A lone tryptophan sits on a strand of ApaG, a protein from Vibrio cholerae serotype O1. Together with a tyrosine and an arginine, it offers hydrogen-bond donors within a site built mostly of strands. Our binder is a nanobody of 122 residues.

The target sequence: MDVSLPCIKIQVQTRYIEEQSNPEYQRFVFAYLITIKNLSSQTVQLMSRRWLITDADGKQTVVEGDGVVGEQPRIKANDEYTYSSGTALDTPVGVMQGQYLMIDEQGESFTVEIEPFRLAVPHVLN

The starting nanobody: QVQLVESGGALVQPGGSLRLSCAASGFTVSTSDMRWYRQAPGKEREWVATISPFGLYIAYEDSVKGRFTISRDDARNTVYLQMNSLKPEDTAVYYCAKLSHWLDPFPGELSWGQGTQVTVSS

Folding the sequences together gives this model.
């Protein structure tokens, strides 16, 4: 059996941030809280992120950059890292998905996929 | 303009307590990602604690969990770090920091205070 990639689990929670949003001007702000669980036996380091953000009109935005929230965290074996950031959409609904680029203790890079997750203004009657 | 002024650093004995304050101006603490970092002599600056905007979460570095508490006072626009059960290993300059842009896509840069010295001497 070839165990070449660390086992990393991603959990995402989202929240609509009403106080930073302005629907009249088509600005809908969402927070995402991400927990990165290192289920492997070695330390990993998050090096960069890539996001694909698709709004309700089908407009796609790609975001790439070093680290997350100003950090390139090292996550010890059987430990986790949680951070929060946010994004603004022109529409009340959208989808985010993406990747983290990480390195293991040997300096070998690997990609962690983040499954699509929904950003949506909570149900609003009328 | 963003300003962060730390205070409360002192010399304490092992097992003692200190409360650090970070008075902020030029922005609102309650809607910002606010953090404490520390830098021991000869070491890199390391993260200690984060208090997120909008009450989303609070997080601590493993070695301080259960001993340190980050908090904020929105009326005073101030962030605190309550440090209990202090150890010689906690000796460092402590810095308050603000993340410049909480919203992606920006990479996020930290604005720093000038720091306050904490010395835990046996």
């Amino acid at each position: 059996m070839d165990v070449s990639l660390p086992c990393i689990k991603i959990q995402v929670q989202t929240r609509y941030i009403e106080e930073q949003s302005n629907p009249e001007y088509q600005r809908f702000v969402f927070a995402y809280l991400i927990t990165i669980k290192n289920l492997s036996s070695q330390t990993v380091q998050l090096m960069s992120r890539r996001w694909l953000i698709t709004d309700a009109d089908g407009k796609q935005t790609v975001v790439e950059g070093d680290g997350v929230v100003g950090e390139q965290p090292r996550i010890k074996a059987n430990d986790e890292y949680t951070y929060s950031s946010g994004t603004a959409l022109d529409t009340p609904v959208g989808v985010m998905q993406g990747q983290y680029l990480m390195i293991d203790e040997q300096g070998e890079s690997f990609t962690v996929e983040i499954e699509p997750f929904r950003l949506a203004v909570p149900h609003v009657l009328n | 303009q963003v300003q962060l002024v730390e205070s409360g650093g002192a010399l304490v004995q092992p097992g003692g307590s200190l409360r650090l304050s970070c008075a902020a101006s030029g922005f609102t603490v309650s809607t910002s990602d606010m953090r404490w970092y520390r830098q021991a002599p000869g070491k890199e600056r390391e993260w200690v604690a984060t208090i997120s905007p909008f009450g989303l979460y609070i997080a601590y570095e493993d070695s301080v969990k259960g001993r340190f508490t980050i908090s904020r006072d929105d009326a005073r626009n101030t962030v605190y770090l309550q440090m209990n059960s202090l150890k010689p290993e906690d000796t460092a300059v402590y810095y308050c920091a603000k993340l410049s842009h909480w919203l992606d896509p920006f990479p996020g840069e930290l604005s720093w205070g000038q720091g306050t010295q904490v010395t835990v001497s046996s």

All structures here are computed, and every verdict on binding comes from a prediction about the interface, with nothing measured. Numbering runs sequentially along each chain and follows no antibody scheme.

At the start, the binder's CDR3 places D104 where it hydrogen-bonds to target W51 and Y32 and forms a salt bridge with R49. Binder W102 lies against target A31 and the strand from S84 to G86. In CDR2, F54 covers target I17, E19 and Q20, while R35 of CDR1 pairs with target E71. This design is our first running best.

Round 1 makes S30R, Y57L and F106Y, and the result slightly outperforms the start in silico. Binder R30 gains a salt bridge to target E19, where serine had no stable contact. Binder L57 keeps the tyrosine's packing against target L33 and Y83 and adds T82, but gives up S84, including a hydrogen bond to its backbone. Binder 106 only grazes target R49 either way, and W102 loses its backbone bond to target G86. The new charge pair may outweigh these losses, though no substitution is isolated. All three carry forward.

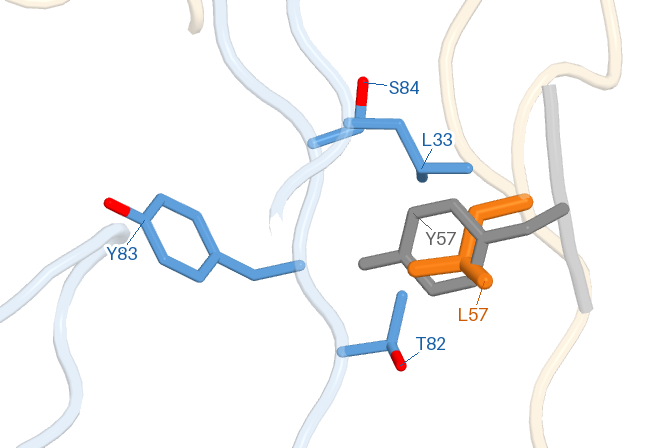
Y57L beside target L33, T82, Y83 and S84, with the old side chain gray, the new one orange and target residues blue. These views use one predicted model apiece and draw its polar contacts as dashes; a bond that most other predictions lack is treated as absent in the text.

Round 2 combines R35N, L56W and D104W, and underperforms the running best in silico by a wide margin. The nanobody can no longer be placed reliably, so we can read only the old contacts: binder R35 paired with target E71, L56 rested on target R15, and D104 engaged target Y32, W51 and R49. Removing complementary charges while adding bulk is a plausible cause.

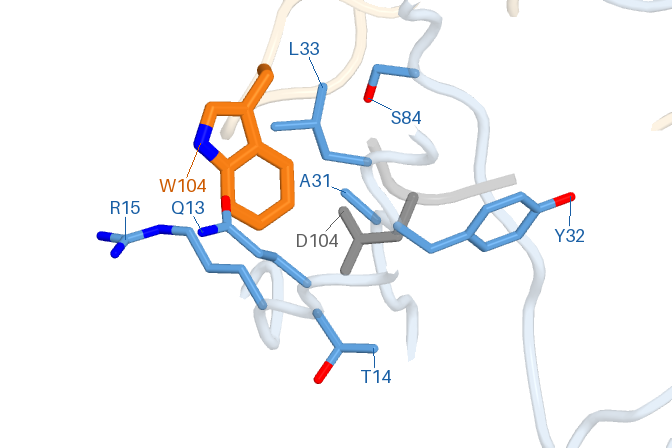
D104W, with the old binder laid onto the new pose, near target R15, A31, Y32, L33 and S84.

With F54R, L57V and L103H, round 3 heavily underperforms in silico and yields no trustworthy pose. The replaced residues all supplied packing: F54 around target I17, L57 around target Y83, and L103 on target G86. Charged, shorter or more polar side chains probably fit these surfaces less well, but we cannot apportion the blame.

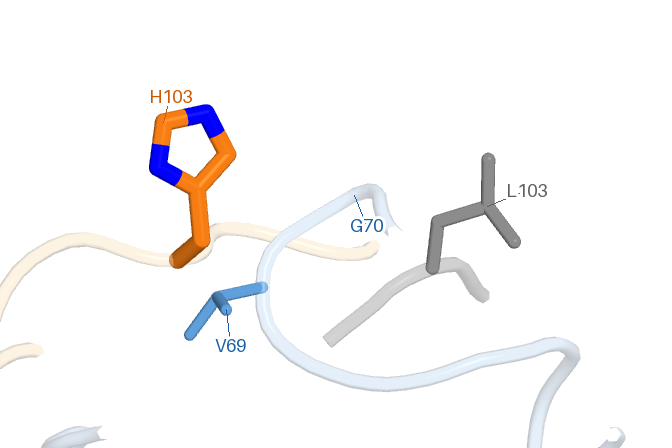
L103H, with the old binder laid onto the new pose, and target V69 and G70.

Round 4 brings M34I and S52A, which together narrowly outperform the running best in silico. Binder 34 has no lasting target contact before or after, and binder 52 just brushes target S84 in both forms. The contacts do not explain the gain. Both substitutions are kept.

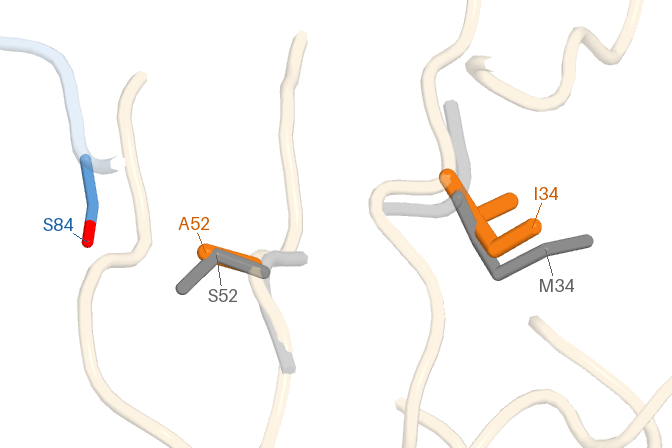
S52A and M34I, shown with target S84.

In round 5, F54Q and P107D plainly underperform in silico. Binder Q54 still packs against target I17 and E19 and adds a hydrogen bond to E19, but leaves Q20. Binder D107 turns a glancing contact with target R49 into a salt bridge. Elsewhere, binder R30 and T31 gain packing, while Y37 loses its bond to target E71 and L56 leaves target A31. New polar contacts need not improve a design, perhaps because their partners must first shed water.

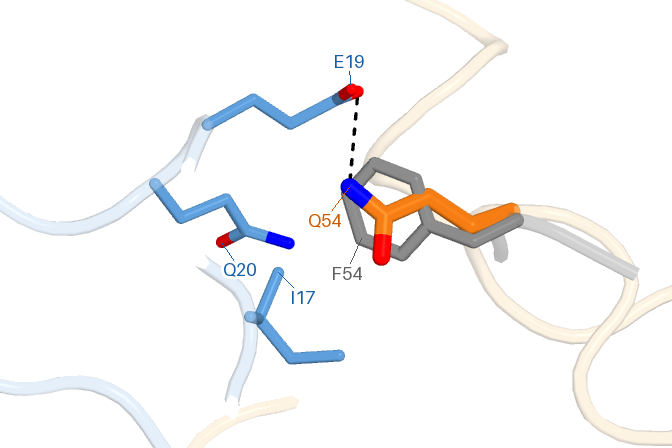
F54Q beside target I17, E19 and Q20.

H101S, alone in round 6, roughly matches the running best in silico. Neither histidine nor serine makes a stable target contact here, which fits the unchanged result. The substitution is not adopted.

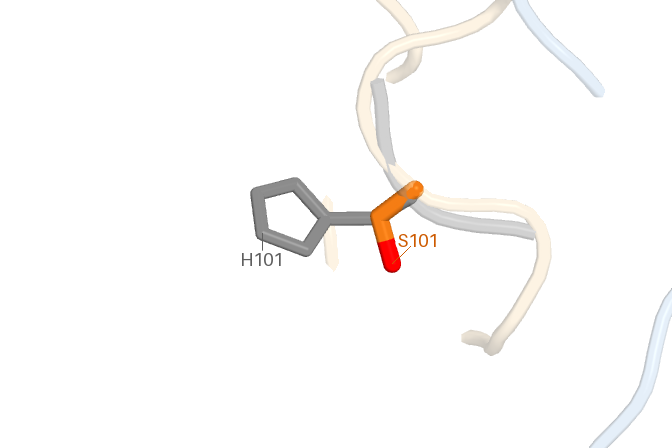
H101S, with no target residue close enough to draw.

Round 7 makes S100E, H101S and E109K, and the trio outperforms the running best in silico by a small margin. None of these CDR3 positions steadily touches the target before or after, so the contacts offer no explanation. Since H101S alone was neutral, the charge changes may be acting on the loop itself. All three join the running best.

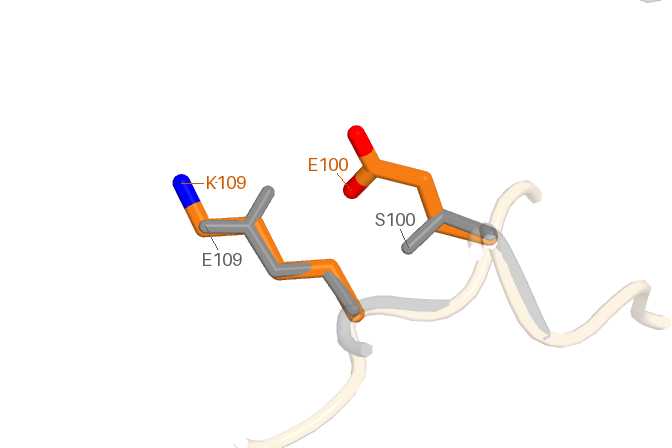
E109K and S100E, with no target residue near enough to show.

Round 8 tests R35V, L57S and W102Q, and underperforms severely in silico, leaving no dependable pose. Valine cannot reproduce the bonds from binder R35 to target E71 and the V69 backbone. Serine offers less packing surface than leucine, and glutamine lacks the broad ring that W102 laid over target A31 and S84 to G86. Any of these losses could contribute.

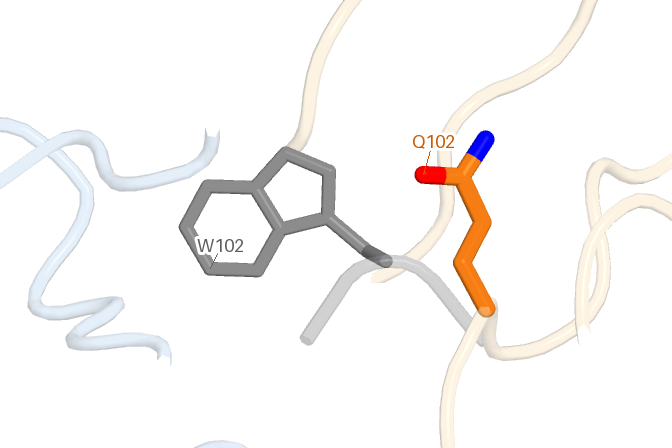
W102Q, with the old binder laid onto the new pose and no target residue close enough to draw.

F54L, L57N and D104R make up round 9, which greatly underperforms in silico. Binder L54 rests on target R15 and abandons I17, E19 and Q20. Binder N57 hydrogen-bonds to the backbone of target T82 but loses L33 and Y83. Binder R104 has no stable contact, lacking even the aspartate's backbone bond to target G86. Binder Y37 and L56 also lose contacts. Repulsion between the new arginine and target R49 may compound the poorer packing.

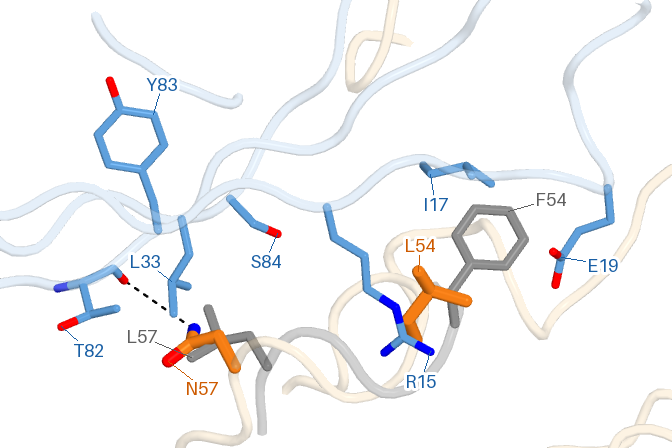
L57N and F54L among target R15, I17, E19, L33, T82 and Y83.

Round 10 pairs L57G with G108A and comes out about level in silico. Glycine gives up the packing on target L33, T82 and Y83, while binder 108 still only skims target G70. The pose shifts: binder W47 meets target E71, L56 reaches target L33, and D62 pairs with target K76, although F54 loses its backbone bond to target R15. The gains may offset the losses. The running best stands.

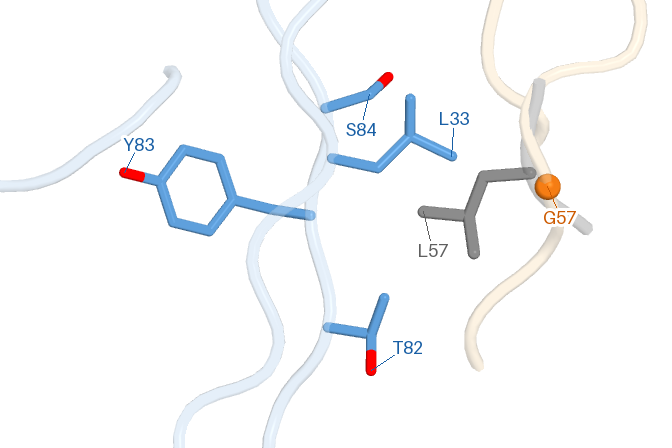
L57G beside target L33, T82, Y83 and S84.

In round 11, A52S with L57G also performs on a par with the running best in silico. Binder 57 again loses its packing, while S52 forms a hydrogen bond to target S84, and binder Y37, D104 and P107 pick up packing elsewhere. The leucine appears dispensable when other contacts compensate. Neither substitution is kept.

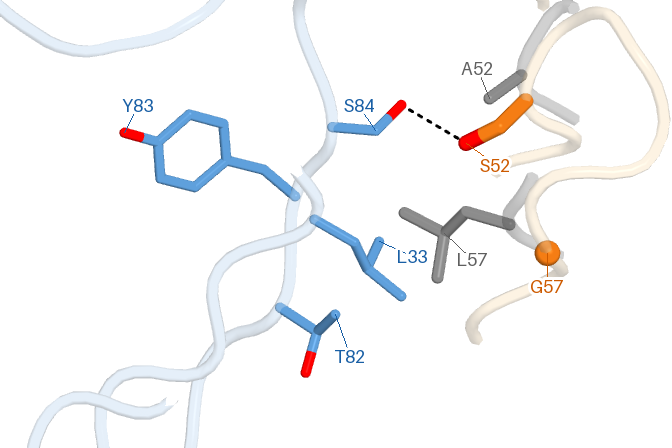
L57G and A52S with target L33, T82, Y83 and S84.

Round 12 makes the single substitution R30Y, which clearly outperforms the running best in silico. The arginine's salt bridge to target E19 gives way to a faint touch from tyrosine, and binder D104 gains packing on target V63. The credit belongs to this substitution, though its own contacts hardly explain it. A salt bridge open to water may simply be worth little. Y30 carries forward.

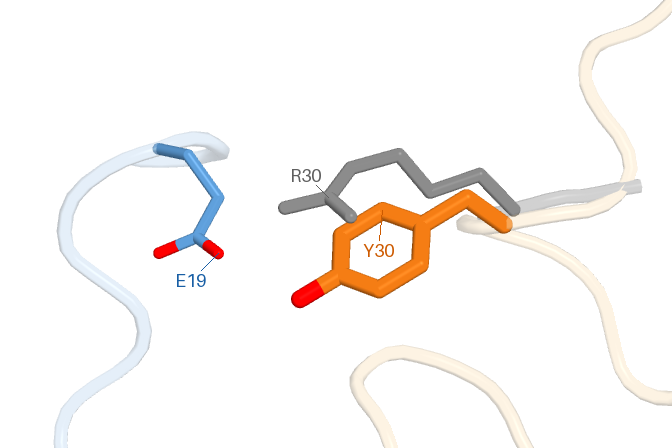
R30Y beside target E19.

Round 13, with Y30R, T31D and A52S, underperforms in silico. These positions only graze target E19, Q20 and S84 respectively, both before and after. The differences lie elsewhere: binder L56 and W102 lose packing on target S84, and W102 also loses a hydrogen bond to it, while D104 and P105 gain contacts with target T87 and R49. Undoing the previous gain probably accounts for part of the drop.

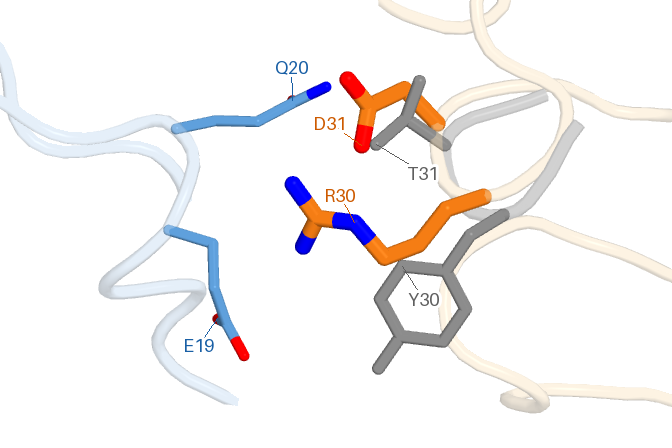
Y30R and T31D near target E19 and Q20.

Round 14 introduces F54Q, L99W and D104H, and the design underperforms by a large margin in silico. Binder Q54 hydrogen-bonds to target E19 but packs only on I17, whereas W99 extends the leucine's contact with target V69 to G70. Binder H104 keeps a bond to target Y32 and adds S85, but loses W51 and the R49 salt bridge. Target E71 also loses its bonds to binder R35 and Y37. Histidine seems a poor stand-in for a carboxylate, although the other substitutions may share the cost.

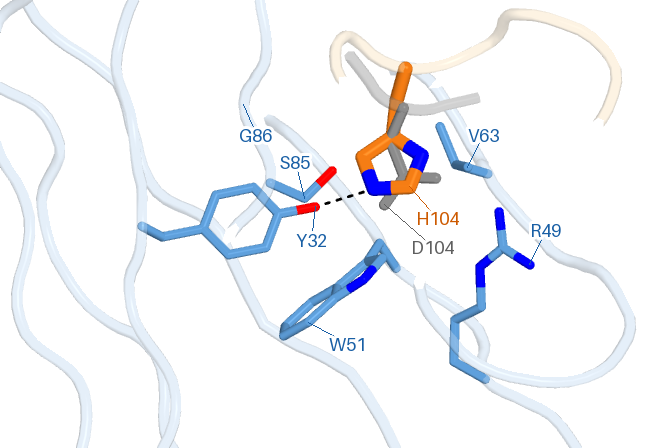
D104H among target Y32, R49, W51, V63, S85 and G86.

A52S, L57S and Y106I together underperform in silico in round 15. Binder S52 hydrogen-bonds to target S84, but S57 drops the leucine's packing on target T82 and Y83. Binder 106 remains at the fringe of target R49, and D104 loses its bond to target W51. Because A52S was tolerated alongside glycine at 57, lost leucine packing is unlikely to be the whole story.

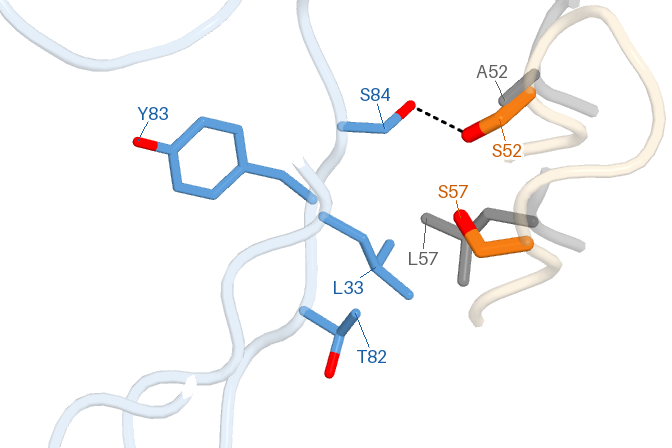
L57S and A52S beside target L33, T82, Y83 and S84.

Round 16 isolates L57E, which slightly underperforms in silico. Glutamate keeps contact with target T82 and trades Y83 for L33, while binder D104 shifts its packing from target V63 to R49. Placing a charge against this largely nonpolar patch probably carries a modest penalty that glycine avoids.

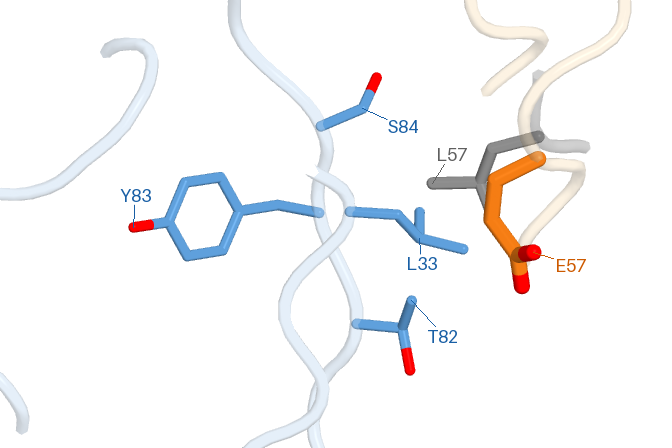
L57E with target L33, T82, Y83 and S84.

In round 17, R35M and L57Y underperform the running best in silico. Binder Y57 adds packing on target L33 and S84 and a hydrogen bond to the T82 backbone. Binder M35, however, loses the arginine's hold on target E71 and V69. New backbone bonds appear in CDR3, but binder D104 loses target W51 and L56 leaves target S84. Removing the arginine is the likelier cause, although the pair does not prove it.

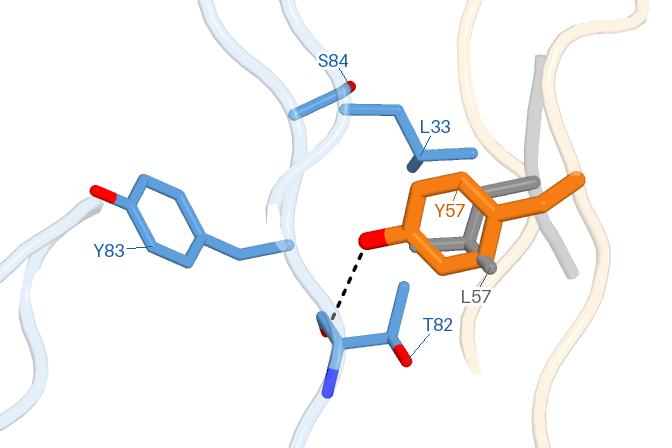
L57Y against target L33, T82, Y83 and S84.

The overall best is the design from round 12, which far outperforms the start in silico and has a confidently predicted interface. Relative to the start, it carries S30Y, M34I, S52A, Y57L, S100E, H101S, F106Y and E109K.

Its sequence: QVQLVESGGALVQPGGSLRLSCAASGFTVYTSDIRWYRQAPGKEREWVATIAPFGLLIAYEDSVKGRFTISRDDARNTVYLQMNSLKPEDTAVYYCAKLESWLDPYPGKLSWGQGTQVTVSS

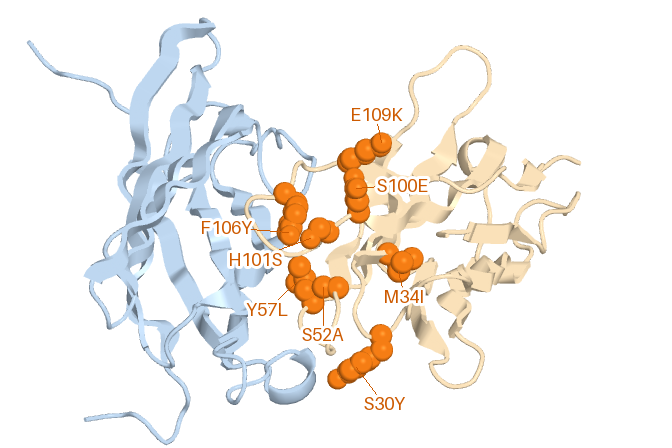
The whole final complex, with the target pale blue, the binder pale orange and side chains that differ from the start as orange spheres.

The predictions favor a binder that preserves its central contacts and varies the positions around them. In CDR3, that means a small acid at 104 facing target Y32, R49 and W51, and a broad aromatic at 102 along the target's S84 to G86 strand, with nonpolar support from binder L99, L103 and P105. They also favor arginine at binder 35, assisted by Y37, opposite target E71, and phenylalanine at binder 54 over target I17, E19 and Q20. Every design that replaces binder 35, 54, 102 or 104 underperforms in silico, though always with other substitutions present, so their individual importance remains an inference.

Binder 57 is more forgiving: leucine serves, glycine is tolerated in the pairs tried, and an acid costs a little. At binder 30, tyrosine is preferred to arginine. For predicted binding, avoid stripping the charges from 35 and 104, avoid trading the rings at 54 and 102 for polar side chains, and do not assume that an extra salt bridge makes a better interface.